A binder for this site on a DUF3617 family protein from Hyphomicrobiales faces a chemically mixed surface. Aliphatic and aromatic side chains sit among hydroxyls, amides and backbone groups, so covering the nonpolar parts risks cutting polar neighbours off from water. All structures and binding outcomes here are predictions, with no experimental measurement behind them.

Target sequence: MALLGIGGSFGSSVVLAQSSGAACSQVGTDDTLRPLPADLVPAARRLFDLDASLSANYVRAATSLRCDQGRALMCYVGANLNCGKADASRSMAAADEYCRDNPEAVGIPMSVTGHATVYDWSCDGGSAKAGEQIVATDRRGFIADNWKRLD

Starting binder sequence: MKDDDKVLFFDLQSGELHEFENKKEFVEFLKKNPDIKLDKVEYIVIRPDGSKWPQGELKRKKDGEIEIID

In silico complex, binder last:
């Protein structure tokens, strides 16, 4: 947006100003996910037990930060982890289409359901069925177990 | 993974970071680099809307094809 207009000609500190843990104490609650600031990479490595060989640039890109009640929370995108808000809809057109096109199928691939759904989706006679809820959400609608507090 | 997803890929052995604009580029890179050990990599999938999906499992098939299991 406006910061893509690259205040870079005015100094490198513009990038760092977007990503402060102190900002959460002032912001309170903000569901906007931010890239991880460089000074918090060591914290992310500890919180998520990240492989030591991962570069800082990769860790920053793979880790999201948000503010909740004045506290910073982090989410590392890993196998089967979603850092976005969960999807609790019991209606999914793409899953219905898959089951219609694959009438003998029972399971639905994650490439169809995505990683945000809270339900265990399956096919039932050519249409999709939202099964049991398999993930818990927090009060903001994010997948609770995927987010860790920075203390 | 969908055809228009971007991939941010990290080879834990080489320490190299790669970015791919779509699934085809990612798969062709893996095919052309058979020495990359698929149990020694990490990657994330970036949807066209900017949302991030976790990696799936990668397998090299005997015919040289790459299987991505989401």

Swaps are made in the 70-residue minibinder, and each variant is compared with its parent, the best design up to that point.

## Variant 1: E42M

Binder E42, in strand 3, lies against target L54 and Y58 and hydrogen-bonds to Y76. With methionine there, predicted affinity is far lower, and no reliable complex emerges. A thioether is probably a poor substitute for the carboxylate as a partner for Y76.

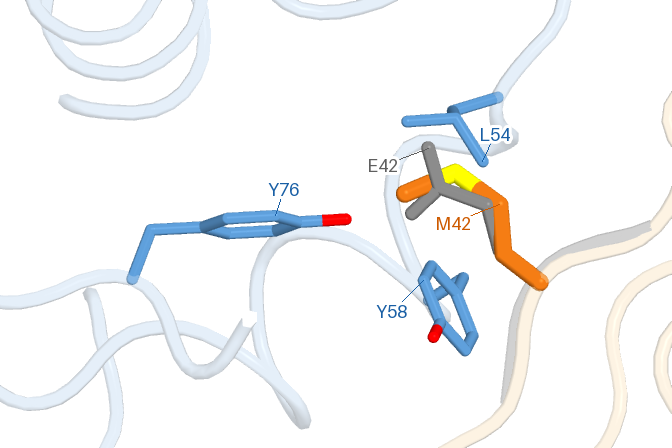
E42M overlaid on the parent's pose near target L54, Y58 and Y76, with the old side chain gray, the new one orange and target residues blue. These views use one predicted model apiece and draw its polar contacts as dashes; the text follows the consensus of the predictions, so the two can differ.

## Variant 2: Y43F/W53Y

The backbone of binder Y43 hydrogen-bonds to target Y58, while W53, in strand 4, rests on target H115. Computed binding drops sharply. The binder's placement becomes uncertain, and neither swap can be singled out.

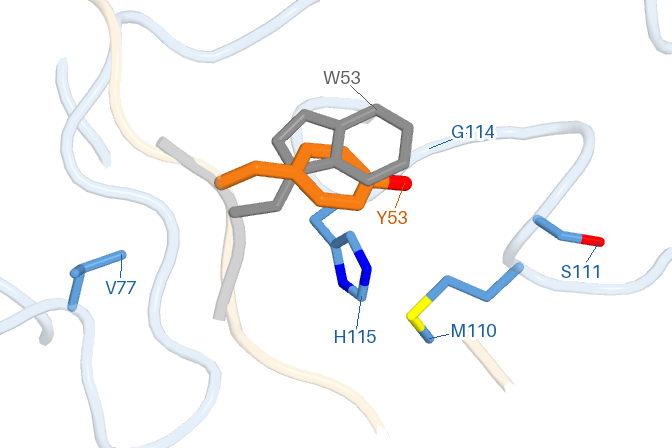
W53Y with target V77, M110, S111, G114 and H115.

## Variant 3: W53F

Phenylalanine replaces the binder tryptophan that meets target H115. Predicted binding is much weaker. F53 only grazes target V77, suggesting that a smaller ring with no polar group serves the H115 loop poorly.

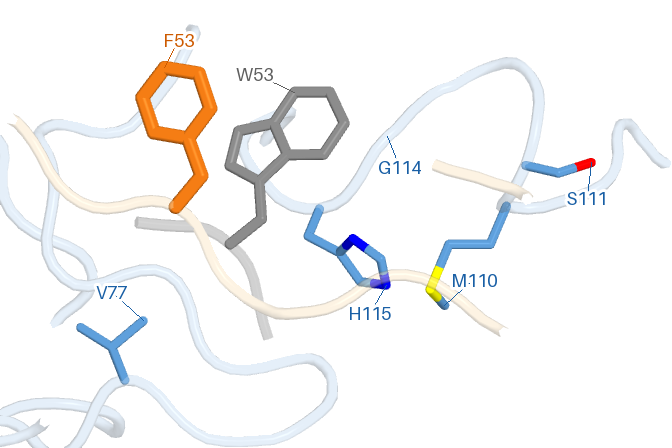
W53F with target V77, M110, S111, G114 and H115.

## Variant 4: L12H

Binder loop residue L12 touches target D51 and L54. The histidine variant is far inferior by the score. H12 keeps L54 and hydrogen-bonds to target S53 but leaves D51; the new bond may not repay the loss of hydrophobic character.

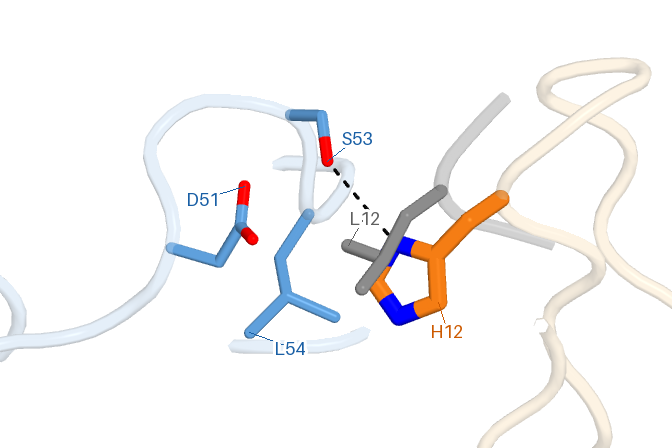
L12H with target D51, S53 and L54.

## Variant 5: K52L

In strand 4, binder K52 hydrogen-bonds to the backbone of target A61. Leucine gives higher predicted affinity, and this variant becomes the parent. L52 packs against target V77 instead, and that nonpolar pairing plausibly outweighs a hydrogen bond for which water competes.

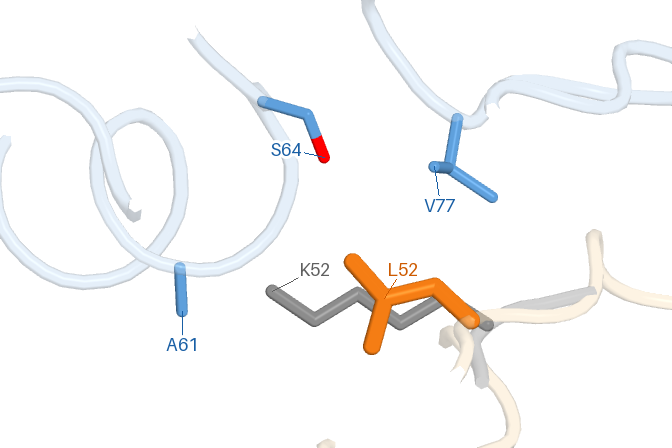
K52L with target A61, S64 and V77.

## Variant 6: Q55D

Binder Q55, in a loop, only brushes target A79. Computed binding goes down steeply with aspartate. D55 both contacts A79 and hydrogen-bonds to its backbone, so the contacts do not explain the loss; partly burying a charge is one possible cost.

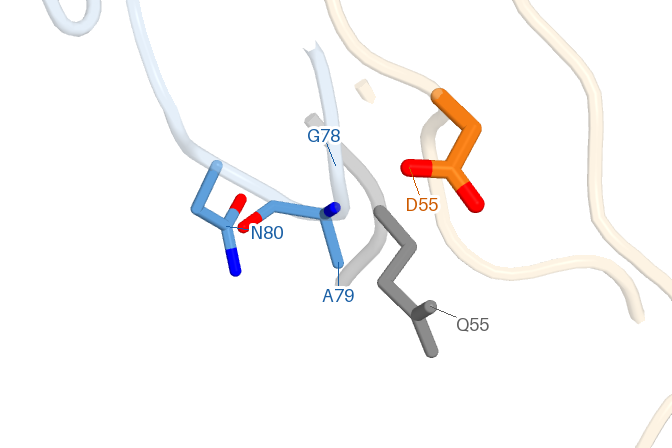
Q55D with target G78, A79 and N80.

## Variant 7: F10Y

From strand 1, binder F10 covers target S53, L54, S55 and Y58. Adding a hydroxyl makes predicted binding much weaker. Y10 retains these contacts and hydrogen-bonds to the S53 and S55 backbones, but binder L17 loses Y58. Accommodating the hydroxyl may disturb neighbouring packing.

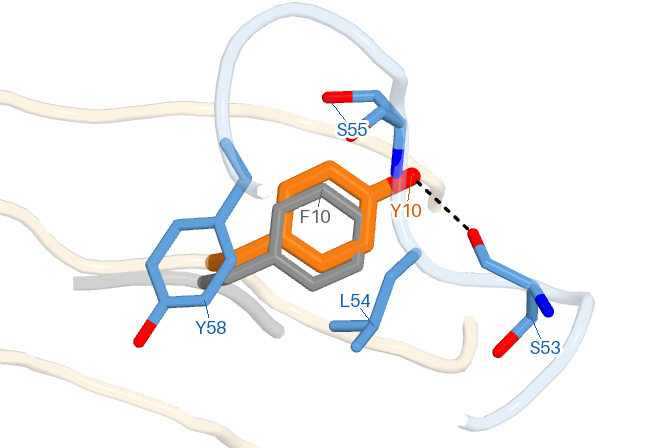
F10Y with target S53, L54, S55 and Y58.

## Variant 8: E42D

This swap shortens the binder glutamate that spans target L54, Y58 and Y76. Predicted affinity is lower. D42 still touches L54 and Y58, and binder Q55 settles onto target A79, but the Y76 hydrogen bond disappears. The shorter acid seems less able to serve all three partners at once.

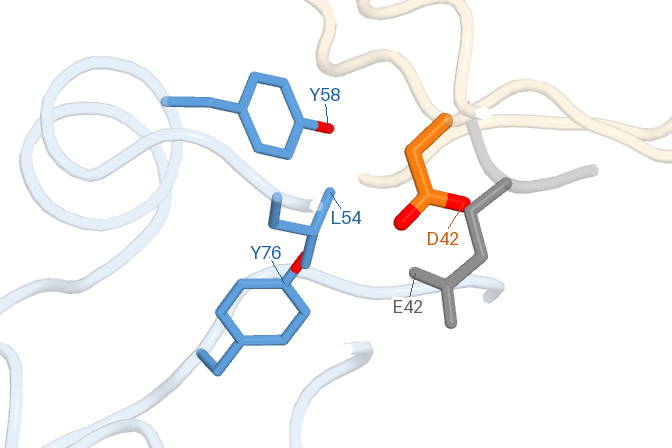
E42D with target L54, Y58 and Y76.

## Variant 9: G15K/Y43F

Binder G15, in strand 2, has no lasting target contact, and Y43 bonds to target Y58 through its backbone. The pair is inferior by the score. K15 skims target S53, F43 keeps the backbone bond, and binder Q55 gains target A79. These contacts reveal neither the cause nor the swap responsible.

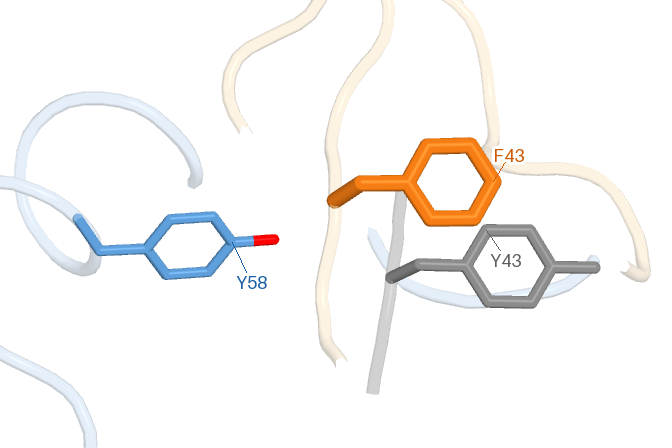
Y43F with target Y58.

## Variant 10: L17I

Binder L17, in strand 2, leans on target Y58. Computed binding falls a long way with isoleucine, and the pose is unresolved. Since the two residues are isomers, side-chain shape probably matters here as well as hydrophobicity.

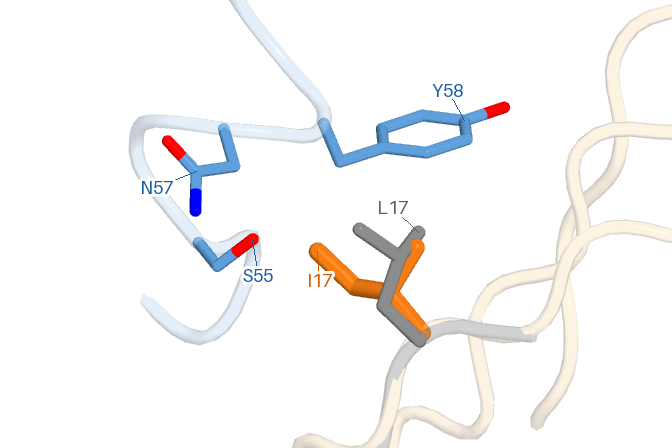
L17I overlaid on the parent's pose near target S55, N57 and Y58.

## Variant 11: F10Y/L12D

Binder F10 and L12 together cover target D51, S53, L54, S55 and Y58. Predicted affinity is far lower, with no dependable docking arrangement. F10Y is already costly alone; D12 might add repulsion from D51, though its share is not isolated.

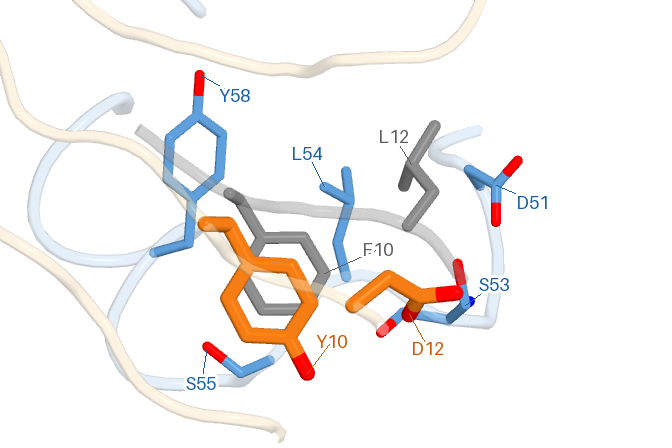
F10Y/L12D overlaid on the parent's pose near target D51, S53, L54, S55 and Y58.

## Variant 12: D70E

The binder's C-terminal D70 sits against target M110 and S111. Predicted binding is essentially unchanged, and the parent is retained. E70 touches both residues only lightly, suggesting that close packing here contributes little.

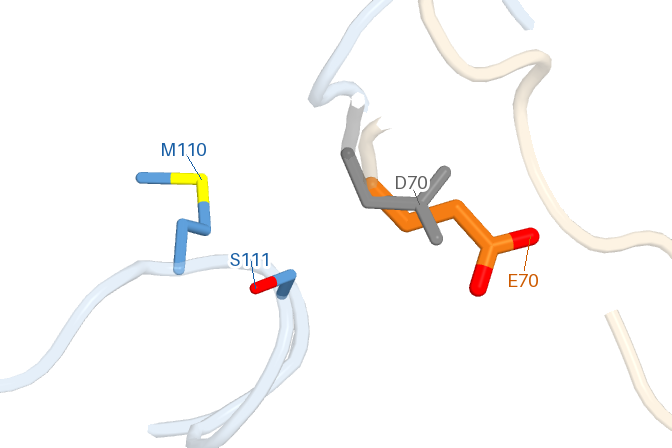
D70E with target M110 and S111.

## Variant 13: Y43D

Aspartate replaces binder Y43, the strand 3 residue whose backbone bonds to target Y58. Computed binding goes down. The bond survives, so contacts offer no explanation, although aspartate's low strand propensity could unsettle the binder's sheet.

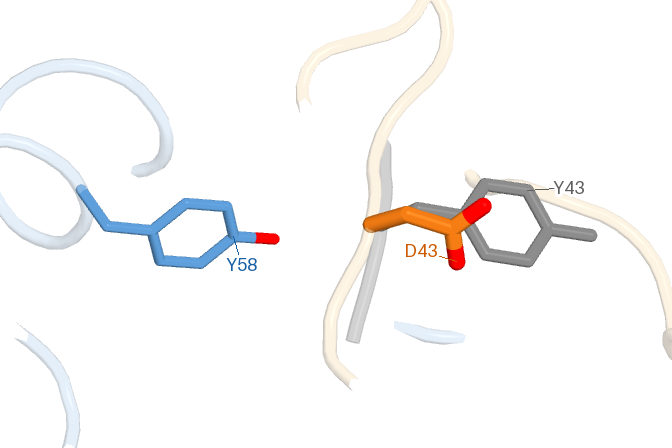
Y43D with target Y58.

## Variant 14: E42D/D70G

Binder E42 engages target L54, Y58 and Y76, and D70 meets target M110 and S111. This variant is far inferior by the score. D42 hydrogen-bonds to Y58 and Y76 but leaves L54, binder L17 loses Y58, and G70 only grazes M110, S111 and H115. Aspartate can therefore reach Y76, perhaps at the expense of packing. The drop exceeds that of E42D alone, hinting that glycine adds a cost.

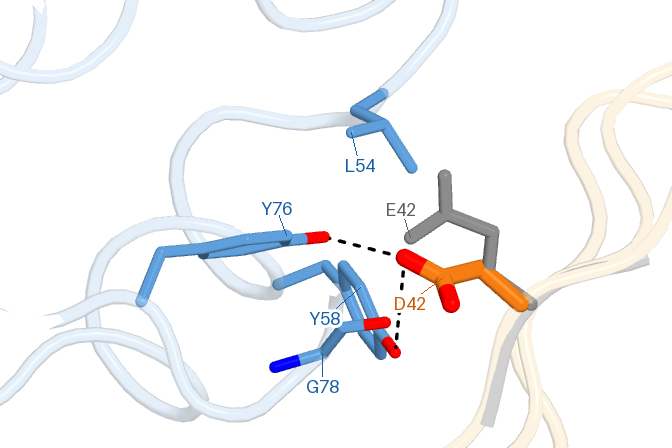
E42D with target L54, Y58, Y76 and G78.

## Variant 15: L12F/W53Y

In the parent, binder L12 touches target D51 and L54, and W53 lies on target G114 and H115. Predicted binding is stronger, and both swaps are carried forward. F12 keeps the same partners, while Y53 lightly touches V77 and H115. Binder I44 gains target Y58 and A61, and E42 loses L54. The binder may seat differently, but neither swap can take sole credit.

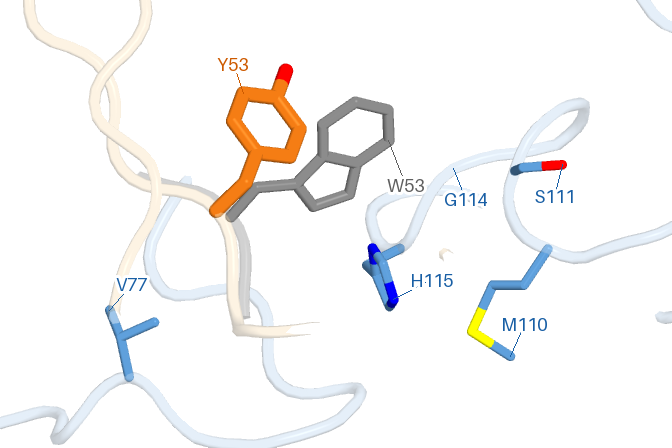
W53Y with target V77, M110, S111, G114 and H115.

## Variant 16: I44L

Binder I44, in strand 3, now contacts target Y58, A61, A62 and V77. Computed binding goes up with leucine, giving a new parent. L44 keeps these partners and adds a backbone hydrogen bond to Y58; binder E42 regains target L54, while F10 loses Y58. Moving the branch away from the backbone may let the strand fit more closely.

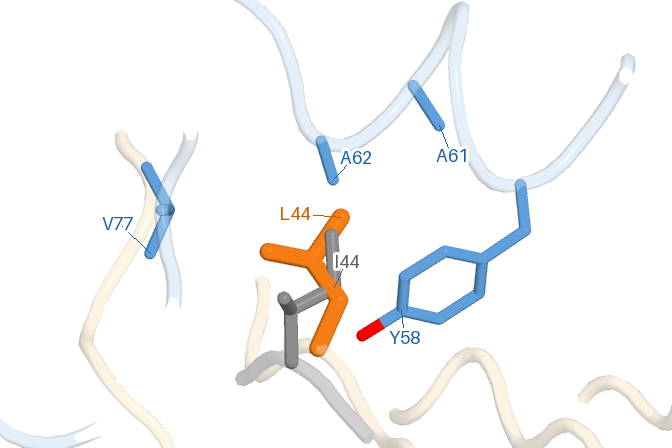
I44L with target Y58, A61, A62 and V77.

## Variant 17: L8K/F12L

Binder L8, in strand 1, packs against target Y58, and F12 against D51 and L54. Predicted affinity is far lower, and the complex cannot be placed with confidence. Earlier parents accommodate L12, making the charge beside Y58 the likelier cause, though the swaps are not separated.

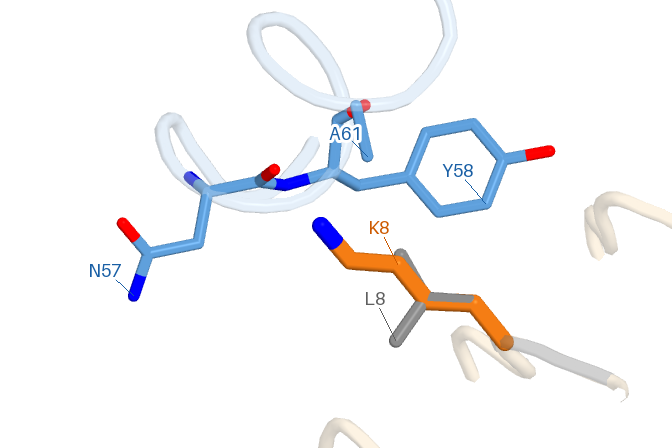
L8K overlaid on the parent's pose near target N57, Y58 and A61.

## Variant 18: L44K/D70K

Binder L44 lies among target Y58, A61, A62 and V77, with a backbone bond to Y58, while D70 touches target S111. Predicted binding is much weaker, and no trustworthy pose results. Lysine probably suits the nonpolar patch at position 44 poorly, but the terminal charge reversal may also contribute.

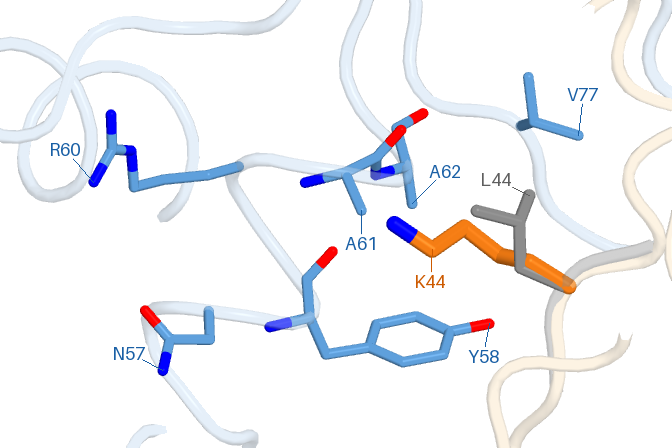
L44K overlaid on the parent's pose near target N57, Y58, R60, A61, A62 and V77.

## Design summary

The best design is variant 16, carrying L12F/I44L/K52L/W53Y. Its predicted affinity is far higher than the starting binder's, and its interface is modelled with confidence.

Final binder sequence: MKDDDKVLFFDFQSGELHEFENKKEFVEFLKKNPDIKLDKVEYLVIRPDGSLYPQGELKRKKDGEIEIID

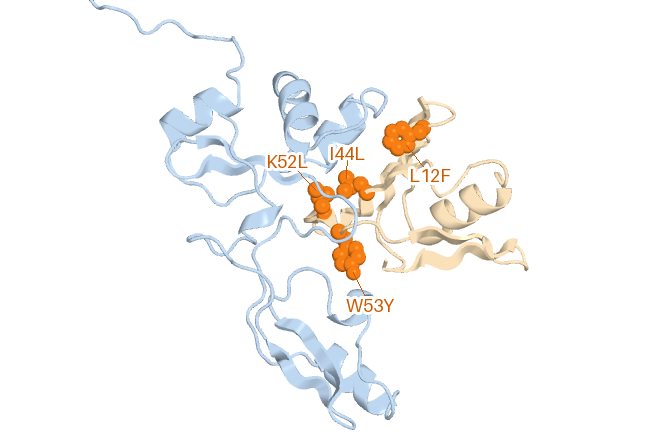
The final complex, with the target pale blue, the binder pale orange and side chains that differ from the start as orange spheres.

The predictions favor a largely nonpolar cover around target Y58 and V77, supplied by leucines at binder positions 8, 17, 44 and 52. They favor phenylalanine at binder 10 and a hydrophobic residue at 12 over target L54. Glutamate at binder 42 combines packing with a hydrogen bond to target Y76, while the backbones of binder Y43 and L44 bond to Y58. Binder Y53 and P54 meet target H115, although tyrosine at 53 is supported only together with F12. Binder position 70 accepts either acid.

The predictions disfavor isoleucine at binder 17, phenylalanine at 53, methionine at 42, aspartate at 42, 43 or 55 and, less certainly, lysine at 8 or 44. They also warn against polar swaps that merely add hydrogen bonds: Y10, H12 and D55 each gain such bonds, yet computed binding falls sharply.